Shaping a nanobody against a Nocardia ROK family protein

The target is a ROK family protein from Nocardia, possibly just one domain of it, and the binder is a nanobody (VHH).

Target sequence: MTVLALEIGAAGFAASRVAAGIGTRDIRRIPVPADGVWDACRDLLLDVAGDDEITAVGIACPSPIDRSGGVVAPAGITQWHGGFGIVAAVRRLFPVAIVRMASDGLCLTLAE

Starting nanobody: QVQLVESGGGLVQAGGSLRLSCAASGFTISHALAWWYRQAPGKEREWVAAIKIRKGLIWYADSVKGRFTISRDNAKNTVYLQMNSLKPEDTAVYYCNVLDHRPGQPSKEYWGQGTQVTVSA

This is the structural model for those sequences.
């Protein structure tokens, strides 16, 4: 069983597996692409997940978010200016995973 | 040419069974993630079941646990949904969704056109 971490920021996306007592491993990063922003983010998550059963996904976004709807509009991601339902999108990939959104604190923890 | 073709829908009495098939052509499902979704008139599309085909990891929505079984047959390049103990509330168009993902490559996502399941009282 595997926990994934996703960090959303102006420089792009970072994702990793999270293991108890070890922290993050095999961090992968991509820049924000010109087109297909969610498609690129999705592929990043799937590459990091591999064949593992994903039981939780932690999402960190340093920009203002709507936690109740699971929607983000991060600065630097033009395609998402009207809001992007990141929680719903991640739940389609991992239907039974617990998907949690954090503002800034989770990003700092995962980067460590 | 890539296609997903659902079949096996129809009209059945409550308590009956149907088996839906989702046959893929133009790619091999062995590395795919597959979902069954359903949508009743006037409602949002609802997730039903999922399978990570490579490892055989399987998940169900609570509303169908114990009644529905998702499976695959890699030799026939097909995903199945066995639906038992059908209820009128299961009436919907059922959609197969497949995401073909190979490590380090862009994913390719496909949807079937749907197959109608109608469960009469």
């Amino acid at each position: 069983m595997t926990v994934l971490a996703l960090e959303i920021g102006a420089a792009g996306f970072a994702a990793s597996r999270v293991a108890a007592g070890i922290g993050t491993r095999d961090i992968r990063r991509i820049p924000v692409p010109a087109d297909g922003v969610w498609d690129a983010c999705r592929d990043l998550l799937l590459d990091v997940a591999g064949d593992d059963e994903i039981t939780a996904v932690g999402i960190a976004c340093p920009s203002p978010i709507d936690r109740s709807g699971g929607v983000v509009a991060p600065a630097g991601i033009t395609q998402w200016h009207g809001g992007f339902g990141i929680v719903a999108a991640v739940r389609r990939l991992f239907p039974v995973a617990i998907v949690r959104m954090a503002s800034d604190g989770l990003c700092l923890t995962l980067a460590e | 040419q890539v296609q997903l073709v659902e079949s096996g829908g129809g009209l059945v009495q409550a308590g009956g069974s149907l088996r839906l098939s989702c046959a893929a052509s133009g790619f091999t499902i062995s590395h795919a993630l597959a979902w069954w979704y359903r949508q009743a008139p006037g409602k949002e599309r609802e997730w039903v079941a999922a399978i990570k085909i490579r490892k055989g990891l399987i998940w169900y929505a609570d509303s169908v646990k114990g009644r529905f079984t998702i499976s695959r047959d890699n030799a026939k390049n097909t995903v199945y949904l066995q639906m038992n103990s059908l209820k009128p509330e299961d009436t919907a168009v059922y959609y197969c969704n497949v995401l073909d993902h190979r490590p380090g490559q862009p994913s390719k996502e496909y949807w079937g056109q749907g197959t109608q399941v109608t469960v009469s009282a």

Numbering runs sequentially along each chain, without an antibody scheme. The target site combines helical residues (R42, D43, L46, D47, A49, R92, L93) with loop residues (G50, D51, D52, E53, P95, V96). It offers an acidic stretch, two arginines and some nonpolar surface.

At the start, the binder's CDR2 lies along the target loop from G50 to E53, and CDR3 covers R42 to D47. Binder W35, N97 and E109 meet target R92, while binder W47 and W59 rest against target P95 and V96 respectively.

All structures here are computed, so every effect on binding is a prediction, not a measurement. Each step changes the best design so far and is compared with it.

1. Q: Give me a call on K to R at position 52: keep, cut, or indifferent?
A: Indifferent; predicted binding is about flat. In CDR2, the binder's K52 hydrogen bonds to the backbone of target G50 and D52. Arginine holds only the G50 bond, and binder E109 loses its salt bridge to target R42. Either long, positive side chain seems able to serve this loop. K52 stays.

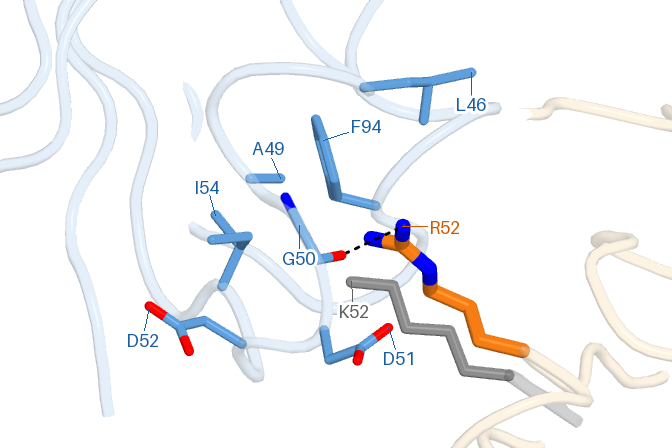
K to R at position 52 near target G50, D51 and D52, with the old side chain gray, the new one orange and target residues blue. In every panel, a dashed line is a polar contact in that particular model; a bond that most other predictions lack is treated as absent in the text.

2. Q: If A to E at position 50 were adopted, would it be worth keeping?
A: Yes, predicted binding improves. This CDR2 alanine only grazes target P95, whereas glutamate lies against the proline ring. No salt bridge appears, so the benefit may come from a longer side chain filling space. E50 is carried forward.

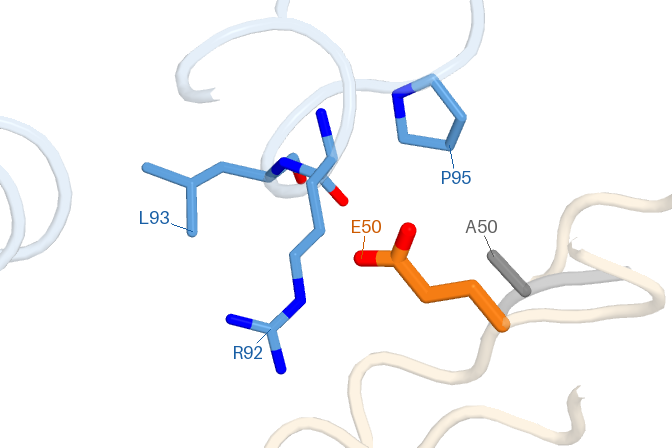
A to E at position 50, with target R92, L93 and P95.

3. Q: In which direction does R to H at position 54 shift affinity?
A: Downward; predicted affinity drops. The binder's R54, in CDR2, forms a salt bridge with target D51, which the shorter, mostly neutral histidine hardly reaches. Binder L57 also leaves target E53, although binder S107 gains a hydrogen bond to target R42. The lost charge pair is a plausible cost in this setting, and the change is dropped.

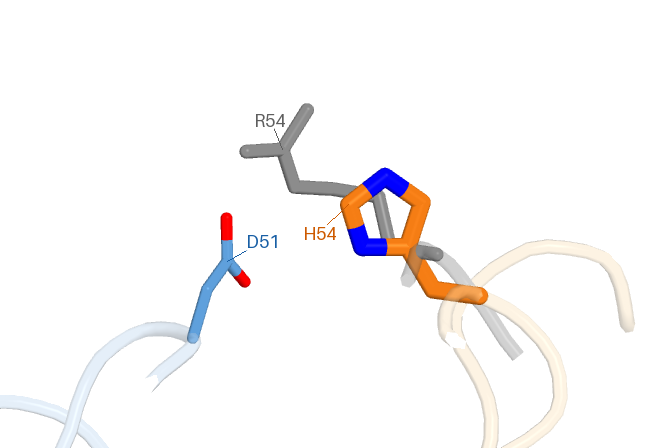
R to H at position 54, with target D51.

4. Q: Is a variant with H to R at position 101, G to N at 104 and E to Q at 109 better, worse, or the same?
A: Much worse, by prediction. In CDR3, R101 forms salt bridges with target D43 and D47 and stays against L46, which looks attractive. But N104 loses glycine's backbone hydrogen bond to D47, and neutral Q109 gives up the salt bridge to target R92. Binder W35 and Y37 lose contacts with R92 too. The new charge pairs apparently cannot cover these losses, and none of the changes is kept.

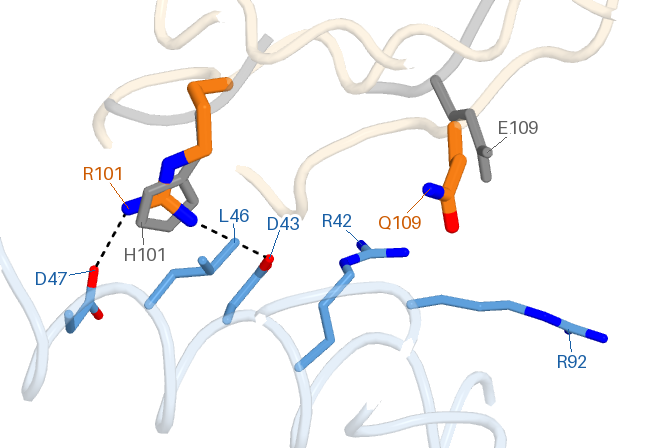
H to R at position 101 and E to Q at 109, with target R42, D43, L46, D47 and R92.

5. Q: Do K to N at position 52 and L to Y at 57 give better affinity?
A: No, predicted affinity is far poorer. Asparagine loses lysine's hydrogen bond to the target G50 backbone and finds no lasting replacement. Tyrosine rests against target E53 as leucine does, while binder W47 loses target P95. Since arginine is tolerated at 52, lost reach or charge is a reasonable suspect, though the tyrosine may contribute. Both are discarded.

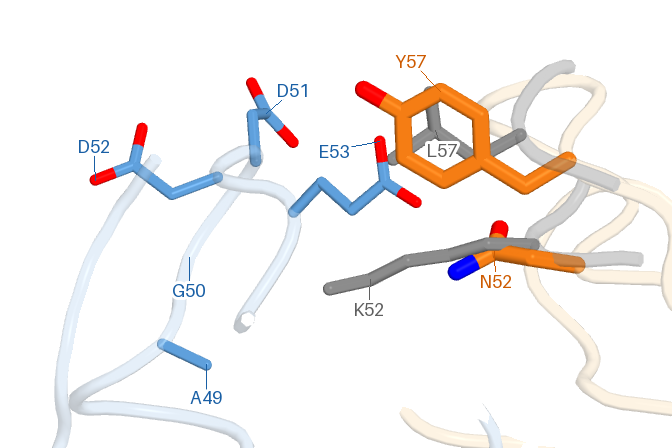
K to N at position 52 and L to Y at 57, with the target stretch from A49 to E53.

6. Q: Keep, cut, or indifferent: L to D at position 33, L to P at 57 and W to H at 59?
A: Cut; predicted binding worsens sharply. The model cannot place this variant reliably, so its contacts are unknown. Beforehand, binder L33 in CDR1 brushes target L46 and L93, L57 leans on E53, and W59 hydrogen bonds to E53 while covering P95 and V96. A charge beside leucines, a proline constraining the backbone and a smaller ring could each do harm.

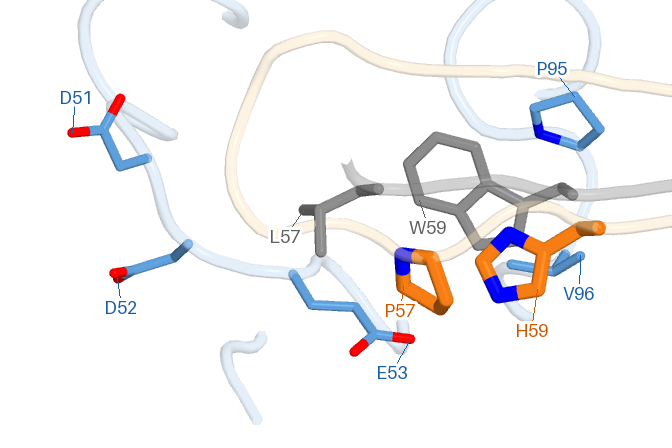
L to P at position 57 and W to H at 59, with target E53, P95 and V96.

7. Q: Would R to H at position 54, K to A at 55 and K to S at 108 be worth adopting together?
A: Yes, predicted binding improves. H54 replaces the salt bridge to target D51 with a hydrogen bond, and A55 sits against D51 as lysine did. Position 108, in CDR3, has no lasting target contact either way. Binder S107 gains a hydrogen bond to target R42, while binder W59 loses its packing against target E53. Histidine alone fares worse in step 3, so one or both lysine replacements seem to matter, perhaps by letting it settle differently. All three are carried forward.

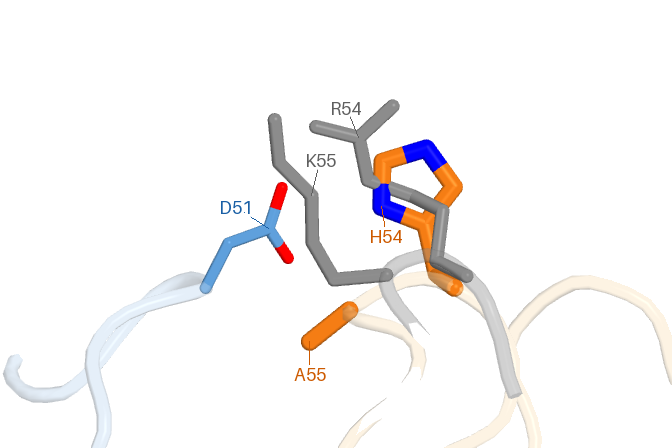
R to H at position 54 and K to A at 55, with target D51.

8. Q: Which way do L to N at position 33, A to L at 55 and H to F at 101 move affinity?
A: Steeply downward, by prediction, and no dependable binding geometry emerges. Binder L33 had rested against target L46, A55 against D51, and H101 against D43 and L46 with a hydrogen bond to D47. Phenylalanine cannot make that bond, asparagine is a polar partner for L46, and leucine may crowd D51. The causes cannot be separated, and the set is dropped.

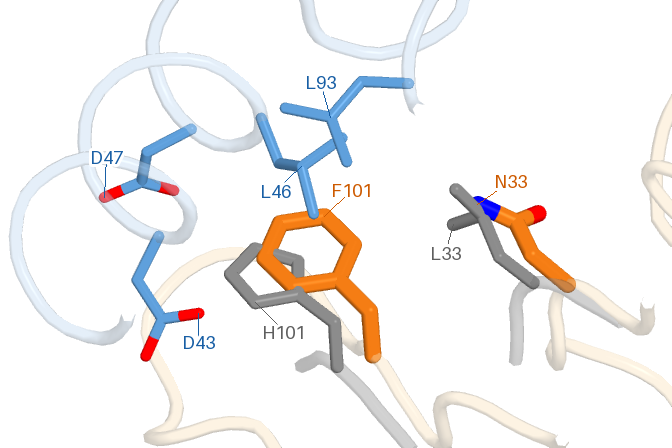
L to N at position 33 and H to F at 101, with target D43, L46, D47 and L93.

9. Q: Is the variant with W to V at position 59 and N to E at 97 better, worse, or the same?
A: Worse, in the model. Valine retains contact with target V96 but loses P95 and tryptophan's hydrogen bond to E53. In CDR3, E97 turns a hydrogen bond with target R92 into a salt bridge, yet binder W35 stops packing against that arginine. The added charge pair may not repay the lost aromatic surface. Neither change stays.

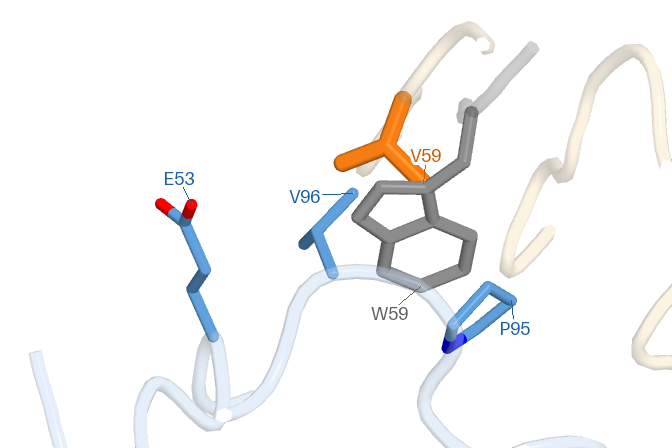
W to V at position 59, with target E53, P95 and V96.

10. Q: Do E to K at position 50, W to Y at 59 and E to D at 109 give better affinity?
A: No, predicted affinity is poorer. K50 still meets target P95 and adds a hydrogen bond to the L93 backbone, and Y59 preserves tryptophan's contacts. However, E109 bridges both target R42 and R92, while the shorter aspartate reaches only R92. Binder S107 also loses its bond to R42. A weaker hold on R42 is one possible explanation, and the set is dropped.

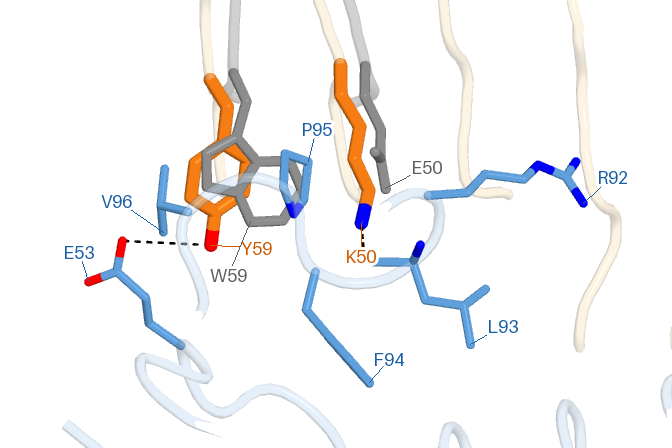
E to K at position 50 and W to Y at 59, with target E53, L93, P95 and V96.

11. Q: What is the call on E to W at position 109: keep, cut, or indifferent?
A: Cut; predicted binding falls a long way, and the model finds no convincing placement. The binder's glutamate pairs with target R42 and R92, while tryptophan is bulky and uncharged. This lone change shows that the position matters, probably through charge, fit or both.

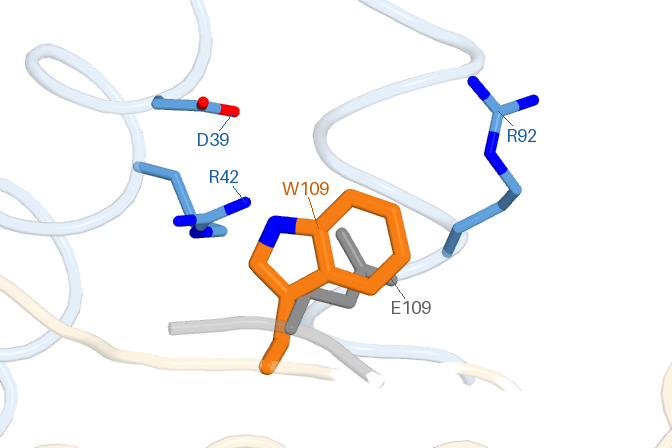
E to W at position 109, with target D39, R42 and R92.

12. Q: If R to P at position 102 and P to H at 106 were adopted, would they be worth keeping?
A: Yes, predicted binding improves. The binder's R102 only skims target D47, and proline makes no lasting contact there. Position 106 grazes target D43 before and after. These contacts explain little, but binder H101 now also packs against D47, so moving the proline may favor a better CDR3 shape. Both changes are carried forward.

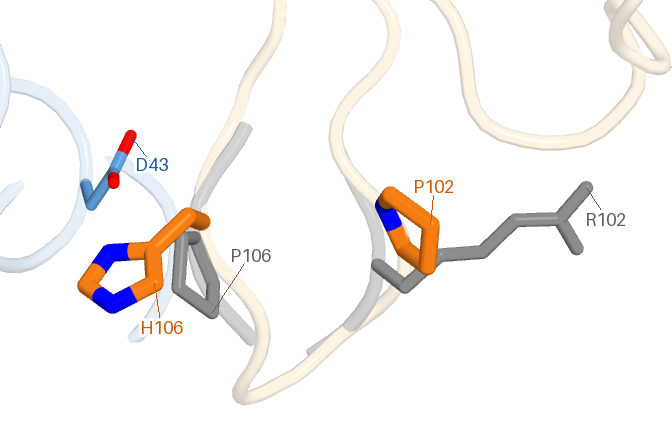
R to P at position 102 and P to H at 106, with target D43.

13. Q: In which direction does L to K at position 99 shift affinity?
A: Downward; predicted affinity drops heavily, with no trustworthy arrangement of the complex. The binder's L99, in CDR3, lies against target R42. Lysine would bring a positive charge close to that arginine and to R92, probably causing repulsion in a spot suited to a nonpolar side chain. L99 stays.

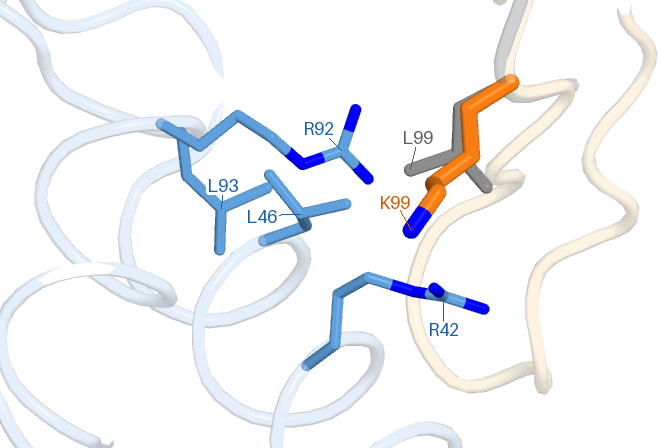
L to K at position 99, overlaid on the earlier design's pose, with target R42, L46, R92 and L93.

14. Q: Is a variant with L to I at position 33 and W to M at 59 better, worse, or the same?
A: Far worse, by prediction. Binder L33 nestles against target L46 and L93, whereas isoleucine only brushes L46. Methionine touches target E53 and V96 but loses P95 and the E53 hydrogen bond. Despite some new contacts elsewhere, binder W35 lets go of target R92 and binder E50 leaves P95. Shape seems to matter beyond hydrophobicity, and both changes are discarded.

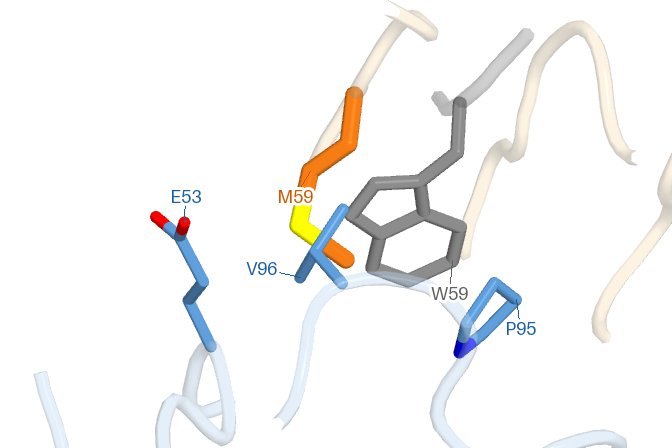
W to M at position 59, with target E53, P95 and V96.

15. Q: Do W to M at position 59 and P to Y at 103 give better affinity?
A: No, predicted affinity is much poorer. In CDR3, Y103 packs against target D47, which proline only grazed, and hydrogen bonds to target R28. But M59 again gives up P95 and the E53 bond, and binder W35 again loses packing against target R92. The repeat casts suspicion on methionine, though it is never tested alone. Neither change is kept.

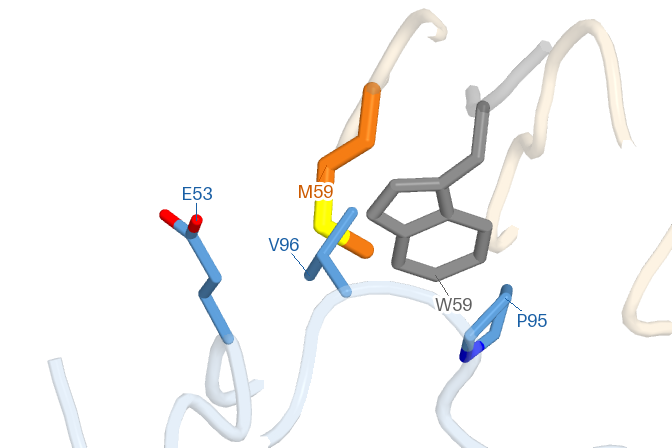
W to M at position 59, shown with target E53, P95 and V96.

16. Q: Keep, cut, or indifferent: G to D at position 104, S to D at 107 and E to D at 109?
A: Cut; predicted binding worsens greatly. D104 loses the backbone hydrogen bond to target D47. Binder S107 had hydrogen bonded to target R42 and D43; aspartate gains a salt bridge with R42 but sits close to the negative D43. D109 again reaches only R92. Extra acid probably suits this partly acidic helix poorly.

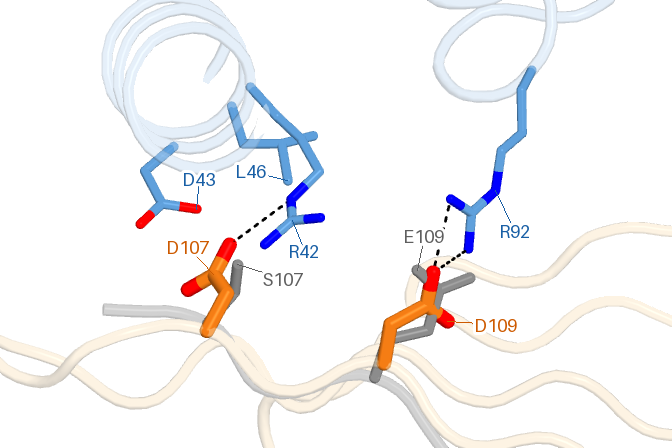
S to D at position 107 and E to D at 109, with target R42, D43, L46 and R92.

17. Q: Would L to I at position 57 be worth adopting?
A: No, predicted binding declines. Both side chains lie against target E53, but with isoleucine the neighboring binder W59 loses its hydrogen bond to E53. Branching closer to the backbone may nudge those partners out of alignment. L57 stays.

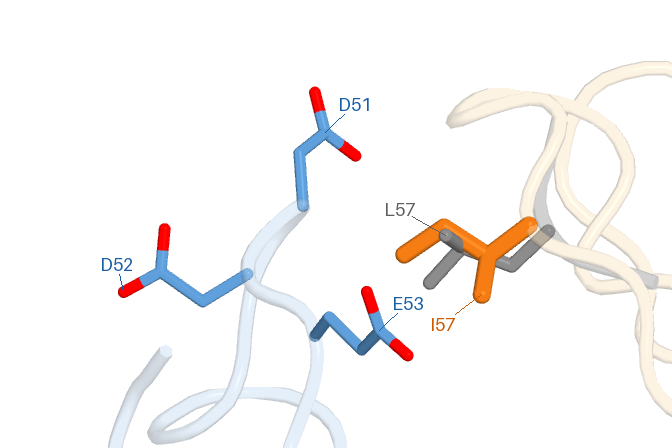
L to I at position 57, with target D51, D52 and E53.

The best design overall comes from step 12. It carries A to E at position 50, R to H at 54, K to A at 55, R to P at 102, P to H at 106 and K to S at 108. Its predicted binding is far better than the starting design's, and its interface is modeled with confidence.

Final nanobody: QVQLVESGGGLVQAGGSLRLSCAASGFTISHALAWWYRQAPGKEREWVAEIKIHAGLIWYADSVKGRFTISRDNAKNTVYLQMNSLKPEDTAVYYCNVLDHPPGQHSSEYWGQGTQVTVSA

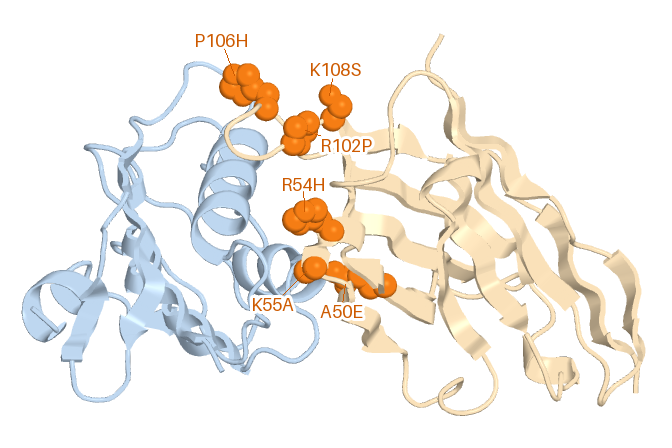
The final complex, with the target pale blue, the binder pale orange and side chains that differ from the start as orange spheres.

So what does this target want? Around its R42 and R92, the predictions favor a binder glutamate at 109 that can reach both, a nonpolar leucine at 99, and W35 and N97 against R92. Along the target's D43 and D47, they favor hydrogen bonds from binder H101, G104 and S107, with the P102 and H106 pair in the loop.

On the nonpolar surface, the predictions favor binder L33 against target L46 and L93, W47 and E50 against P95, and a large hydrogen-bonding aromatic at 59 spanning E53, P95 and V96. For the acidic loop, they favor a long, positive side chain at binder position 52, leucine at 57, and H54 when accompanied by A55 and S108.

The clearest things to avoid, from single changes, are lysine at 99, tryptophan at 109 and isoleucine at 57. Combined changes also argue, less directly, against shrinking W59, replacing L33 or G104, shortening E109 and putting acid beside target D43. Throughout, the predictions favor preserving this network of contacts over adding a salt bridge at its expense.